Client: The target is a stress-response A/B barrel domain-containing protein from Mesangiospermae.

Target sequence: MEEAKGVVKHIFVAKFKDGTTPNQIDHLIREMANLVNLIEPLKSFHWGKDVSAENKNQGFTHVLESTFESMEGVAEYIAHPAHVEYAKALLPHVEKYMVIDYKPTTLNFGLEG

Starting minibinder: QSDEERKEAFLDAIVFAYNNPEKYSEDEIRSILYGLRGRVPVDELLGIFPPETVVAGILHKRAKRRAAQ

Modelled complex:
């Protein structure tokens, strides 16, 4: 079994406060995407709204997915001044959030025998 | 000192230490952040900026800077 080669996914799942407008959310997401240009360890960013059909999302509405090459990269991102400024803009609009960091694992059958 | 001023002081300390990674020892960075942590509402900032993660990030920045010299 092999862990992903230098890949860490940093998953931020959130519900925004009721008073937060779609335009405000759009702005916050665009500012997060721009951090890819500013913070070297942050390699990519993707996002989406929950589309689950099972009524099991616990009230969470948005997923912000960030990709790093190591947990050291995640830590550097957390401490980075551009991330600090982003968090200051984001937190007043967030009702609740959850974070999971994981290393994607792929089962390879027959290639590395 | 208001909650907002305490939050700002905590965040300012992160930014200052990140921008000046050689100024403080690991123990000094840790002491500053843990001292300020006790004055900050836990669920607002410490969920995003856990002191041990912030210290690790600052030290990683320092190590990269030294390796580039």
């Amino acid at each position: 079994m092999e862990e992903a080669k230098g890949v860490v996914k940093h998953i931020f799942v959130a519900k925004f406060k009721d008073g937060t407008t779609p335009n405000q959310i759009d702005h916050l997401i665009r500012e997060m995407a721009n951090l890819v240009n500013l913070i070297e360890p942050l390699k990519s960013f993707h996002w989406g709204k929950d589309v689950s059909a099972e009524n099991k999302n616990q009230g969470f509405t948005h997923v912000l997915e960030s990709t790093f090459e190591s947990m050291e990269g995640v830590a550097e991102y957390i401490a980075h001044p551009a991330h600090v400024e982003y968090a200051k803009a984001l937190l007043p609009h967030v009702e609740k959030y959850m974070v999971i960091d994981y290393k994607p694992t792929t089962l390879n059958f027959g290639l590395e025998g | 000192q208001s909650d907002e001023e305490r939050k700002e002081a905590f965040l300012d300390a992160i930014v200052f230490a990140y921008n000046n990674p050689e100024k403080y020892s690991e123990d000094e960075i840790r002491s500053i952040l843990y001292g300020l942590r006790g004055r900050v509402p836990v669920d607002e900032l410490l969920g995003i900026f856990p002191p041990e993660t912030v210290v690790a990030g600052i030290l990683h920045k320092r190590a990269k800077r030294r390796a580039a010299q």

Consultant: All structures and binding outcomes here are computed, not measured.

Client: What happens when binder Glu44, in helix 3, is changed to Pro?

Consultant: Predicted affinity decreases sharply. Glu44 only grazes target Leu91, yet the mutant has no reliable placement on the target. Proline may disturb the helix, but the contacts do not explain the loss. The starting design stays the parent.

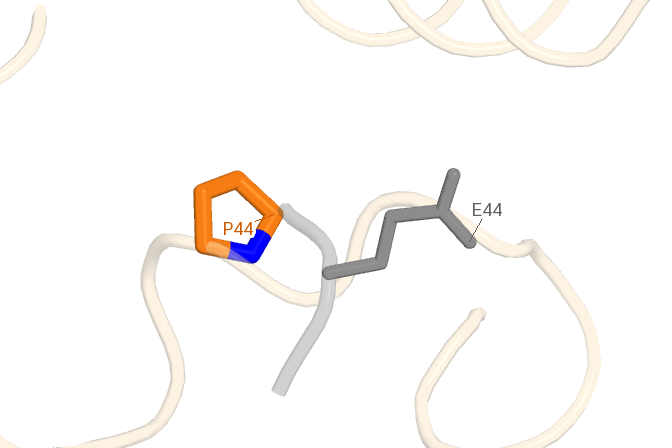
Glu44 to Pro overlaid on the parent's pose, with the old side chain gray and the new orange; target residues, blue in close-ups, are too distant to appear. Only one of the repeated predictions is pictured each time, with dashes for its possible hydrogen bonds; the text follows the consensus of the predictions, so the two can differ.

Client: What about Tyr34 to Asp with Lys61 to His?

Consultant: Predicted binding is improved, and this becomes the parent. In helix 4, Lys61 hardly reaches target Glu76, whereas His61 packs against it. Position 34, in helix 2, makes no consistent target contact either way. The new packing may help, but neither mutation is tested alone.

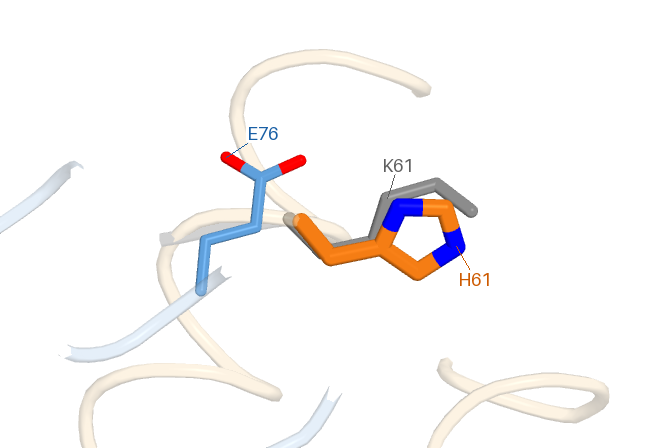
Lys61 to His beside target Glu76.

Client: And Glu44 to Gly with Val54 to Gly?

Consultant: The pair is computed to be strongly unfavorable, leaving no dependable binding pose. In this parent, Glu44 makes a backbone hydrogen bond to target Tyr97, and Val54, in helix 4, brushes target Ile78 and Ala79. Glycine's flexibility could loosen either helix.

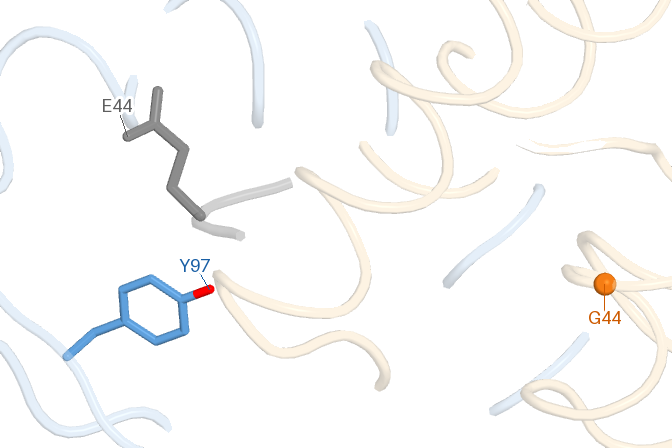
Glu44 to Gly overlaid on the parent's pose, with target Tyr97.

Client: How does Glu8 to His with His60 to Asn fare?

Consultant: Predicted binding is essentially unchanged, so the parent stays. Helix 1 loses the salt bridge from Glu8 to target Lys88, but binder Asp12 forms one instead. In helix 4, Asn60 still packs on target Glu72 and trades the hydrogen bond to target Glu76 for one to the Glu72 backbone. These replacements may offset the losses.

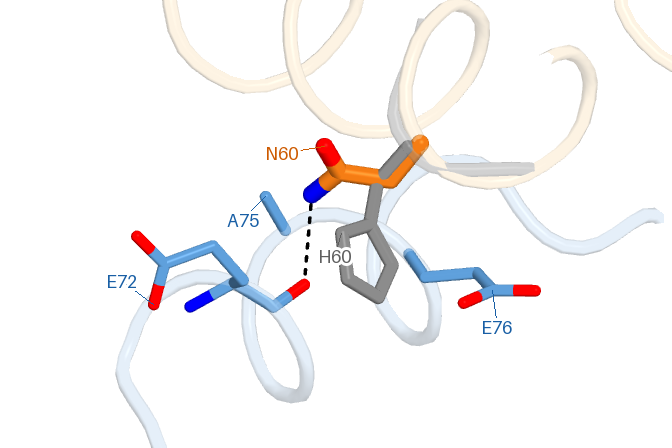
His60 to Asn with target Glu72, Ala75 and Glu76.

Client: What do Leu45 to Phe and Phe49 to Ile do together?

Consultant: Predicted affinity decreases greatly. Phe49, in the loop after helix 3, lies against target Ile78, His83, Val84 and Ala87, while Ile49 reaches only Ala87. Phe45 rests on target Leu91, which Leu45 only skims. The smaller, branched isoleucine probably cannot cover the ring's patch, though either mutation could contribute.

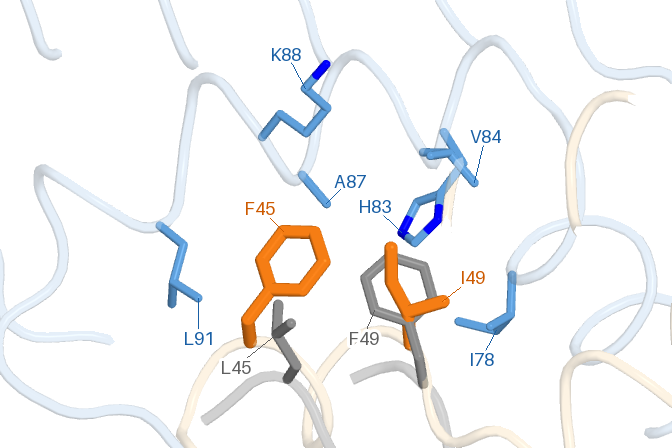
Leu45 to Phe and Phe49 to Ile with target Ile78, His83, Val84, Ala87, Lys88 and Leu91.

Client: What about Lys7 to Leu, in helix 1?

Consultant: Predicted binding is severely reduced, and the model cannot place the binder with confidence. Lys7 has no lasting target contact, so the interface offers no explanation.

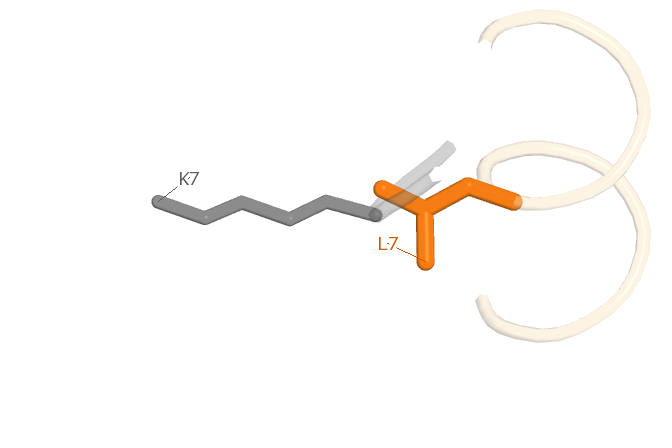
Lys7 to Leu overlaid on the parent's pose, with no target residue near enough to show.

Client: And Glu44 to Pro, on the parent carrying Asp34 and His61?

Consultant: Predicted affinity increases, making this the new parent. Pro44 keeps the backbone hydrogen bond to target Tyr97, and neighboring binder Leu45 now packs against target Ala87, Lys88 and Leu91. Proline's restricted backbone may seat that leucine better. The same mutation is strongly unfavorable in the starting design's prediction, so its effect appears to depend on the surrounding sequence.

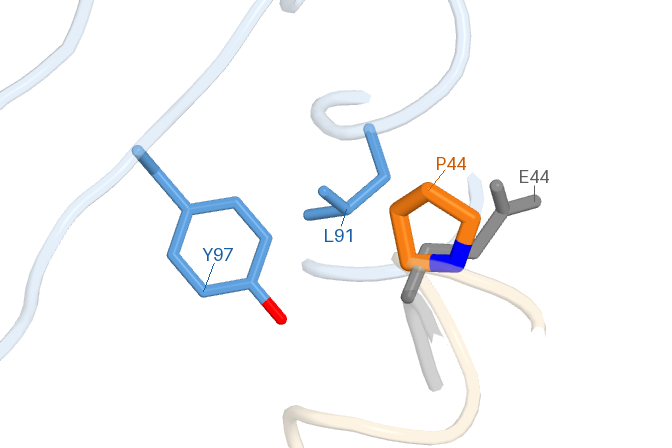
Glu44 to Pro with target Leu91 and Tyr97.

Client: What comes of Ile48 to Val with Phe49 to Asn?

Consultant: That combination is computed to be very unfavorable. Ile48, in helix 3, sits against target Leu91 and Tyr97, but the shorter valine holds neither. Polar Asn49 retains only target Ile78. Binder Leu45 also loses target Ala87 and Lys88, and binder Lys64 stops packing on target Glu76. Shrinking two adjacent hydrophobic side chains seems to loosen the wider interface.

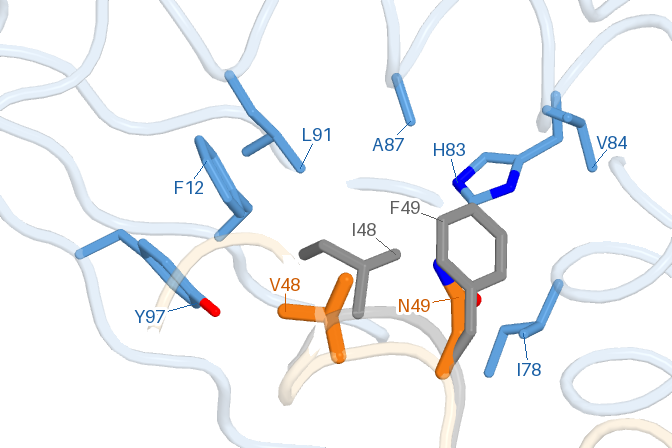
Ile48 to Val and Phe49 to Asn with target Phe12, Ile78, His83, Val84, Ala87, Leu91 and Tyr97.

Client: And Tyr18 to Asn with Phe49 to Val?

Consultant: Predicted affinity decreases steeply, with no trustworthy pose. In helix 1, the parent's Tyr18 hydrogen-bonds to target Glu76 and lies across target Ala79, His80 and Pro81. Removing both its ring and that of Phe49 probably sacrifices too much contact surface, but their shares cannot be separated.

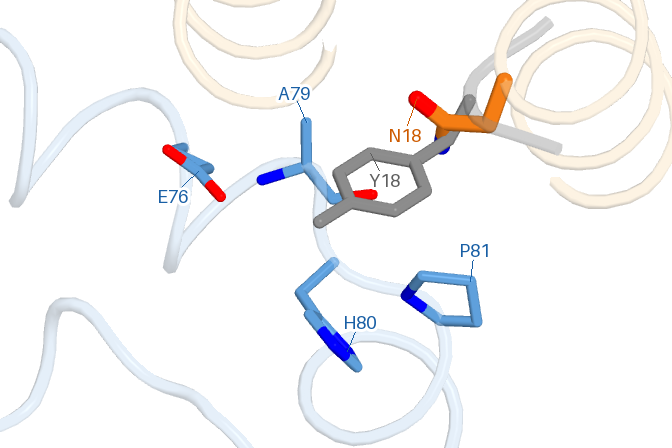
Tyr18 to Asn overlaid on the parent's pose, with target Glu76, Ala79, His80 and Pro81.

Client: What does Ala56 to Val do, in helix 4?

Consultant: It is computed to be about neutral. Alanine scarcely meets target Ala75, and the bulkier valine packs against it, apparently adding too little to matter. The parent keeps Ala56.

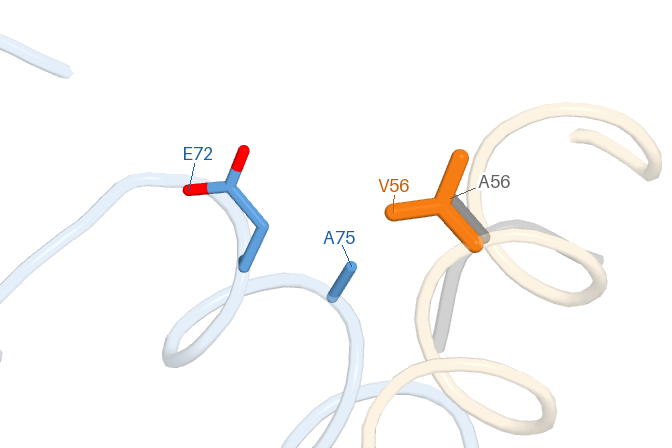
Ala56 to Val with target Glu72 and Ala75.

Client: How about Ala56 to Arg?

Consultant: Predicted binding is again about unchanged, and the parent stays. Arg56 reaches target Met71 and Ala75 and forms a salt bridge with target Glu72. The cost of ordering a long side chain and stripping water from its charge may cancel the gain.

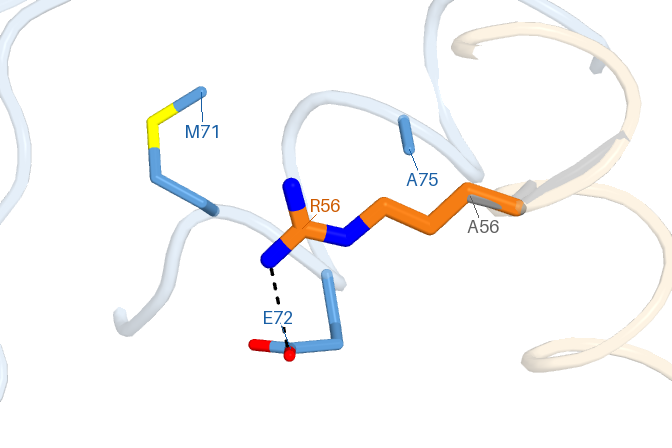
Ala56 to Arg with target Met71, Glu72 and Ala75.

Client: And Ile48 to Leu?

Consultant: Predicted affinity holds roughly level. Leucine packs on target Leu91 and Tyr97 as isoleucine does, suggesting that either shape works at this size and hydrophobicity. Ile48 is retained.

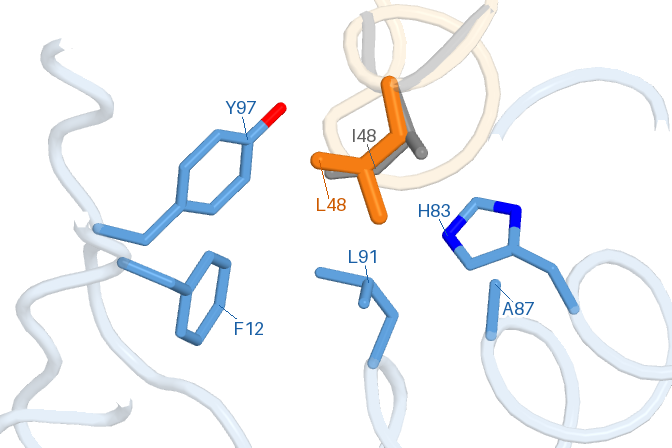
Ile48 to Leu with target Phe12, His83, Ala87, Leu91 and Tyr97.

Client: What about Val54 to Ala?

Consultant: Predicted binding hardly moves, and the parent keeps valine. Val54 only brushes target Ile78 and Ala79, and Ala54 still brushes Ala79, so there seems little to lose.

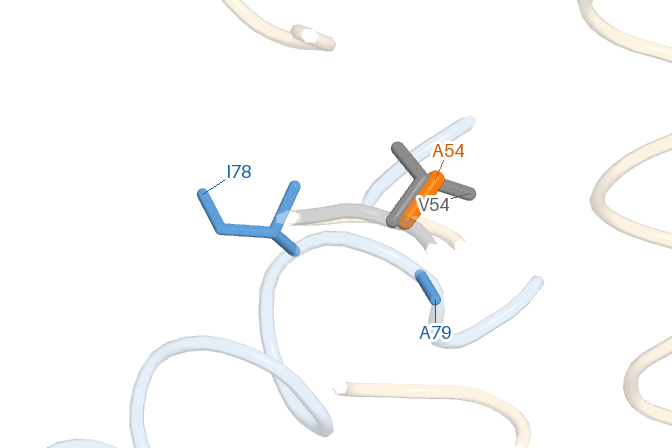
Val54 to Ala with target Ile78 and Ala79.

Client: What happens with Glu22 to Asp plus Ala56 to Arg?

Consultant: The pair is computed to be roughly neutral and is not carried forward. Loop position 22 has no consistent target contact with either acid. Arg56 repeats its packing on target Met71 and Ala75 and its salt bridge to target Glu72, with the same outcome as alone.

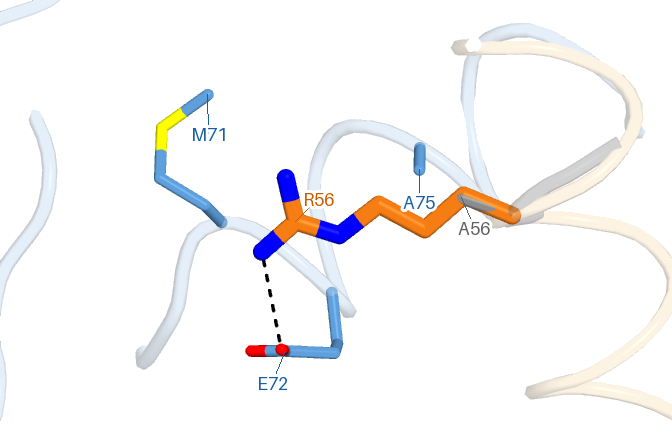
Ala56 to Arg with target Met71, Glu72 and Ala75.

Client: And Leu45 to Tyr?

Consultant: Predicted binding is reduced. Leu45 nestles against target Ala87, Lys88 and Leu91, while tyrosine keeps only Leu91. The long, flat ring probably fits this spot less well.

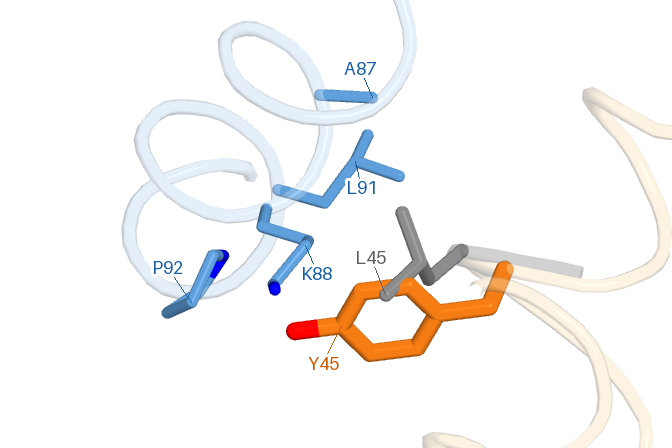
Leu45 to Tyr with target Ala87, Lys88, Leu91 and Pro92.

Client: How does Phe49 to Leu fare?

Consultant: Predicted affinity decreases drastically. Leu49 keeps target Ile78 but loses His83, Val84 and Ala87. As a single mutation, it suggests that hydrophobicity alone is insufficient here and the broad ring matters, consistent with the designs containing Ile, Asn or Val at this position.

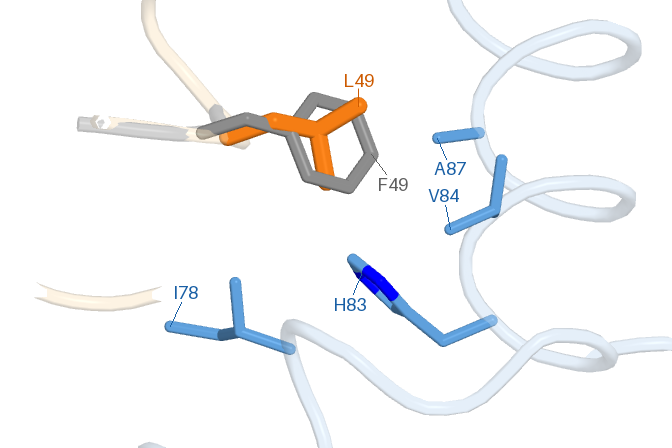
Phe49 to Leu with target Ile78, His83, Val84 and Ala87.

Client: Which design is best overall?

Consultant: The parent carrying Tyr34 to Asp, Lys61 to His and Glu44 to Pro. Its predicted binding is greatly improved over the start, and its interface is modelled confidently.

Its sequence: QSDEERKEAFLDAIVFAYNNPEKYSEDEIRSILDGLRGRVPVDPLLGIFPPETVVAGILHHRAKRRAAQ

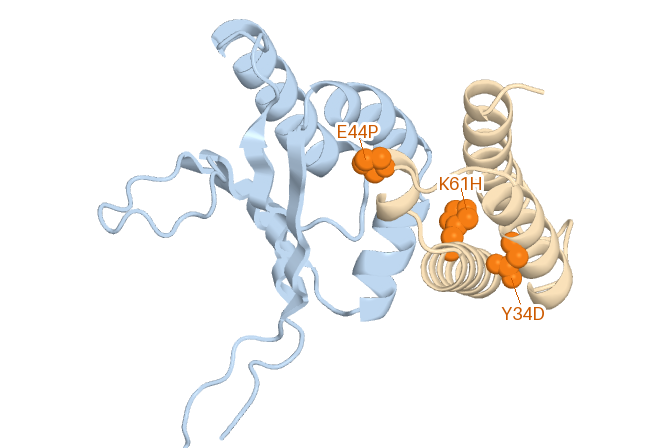
The final complex, target pale blue and binder pale orange, with side chains that differ from the start as orange spheres.

Client: What does this target want from a binder?

Consultant: The predictions favor hydrophobic coverage of its helical surface: Phe49 over target Ile78, His83, Val84 and Ala87, Leu45 against target Ala87, Lys88 and Leu91, and Ile or Leu at 48 against target Leu91 and Tyr97. Pro44 is favored with Asp34 and His61 present. Binder Leu11, Ile14, Val15, Tyr18 and Thr53 extend the coverage, though none is tested alone.

Polar partners complete the modelled interface: binder Tyr18, His60, His61 and Lys64 meet target Glu76, Lys64 also pairs with target Glu40, and an acid in helix 1 pairs with target Lys88. Extra contacts at binder position 56 bring no clear predicted gain.

The predictions argue against smaller side chains at 49, aromatic rings at 45, paired glycines at 44 and 54, and leucine at 7.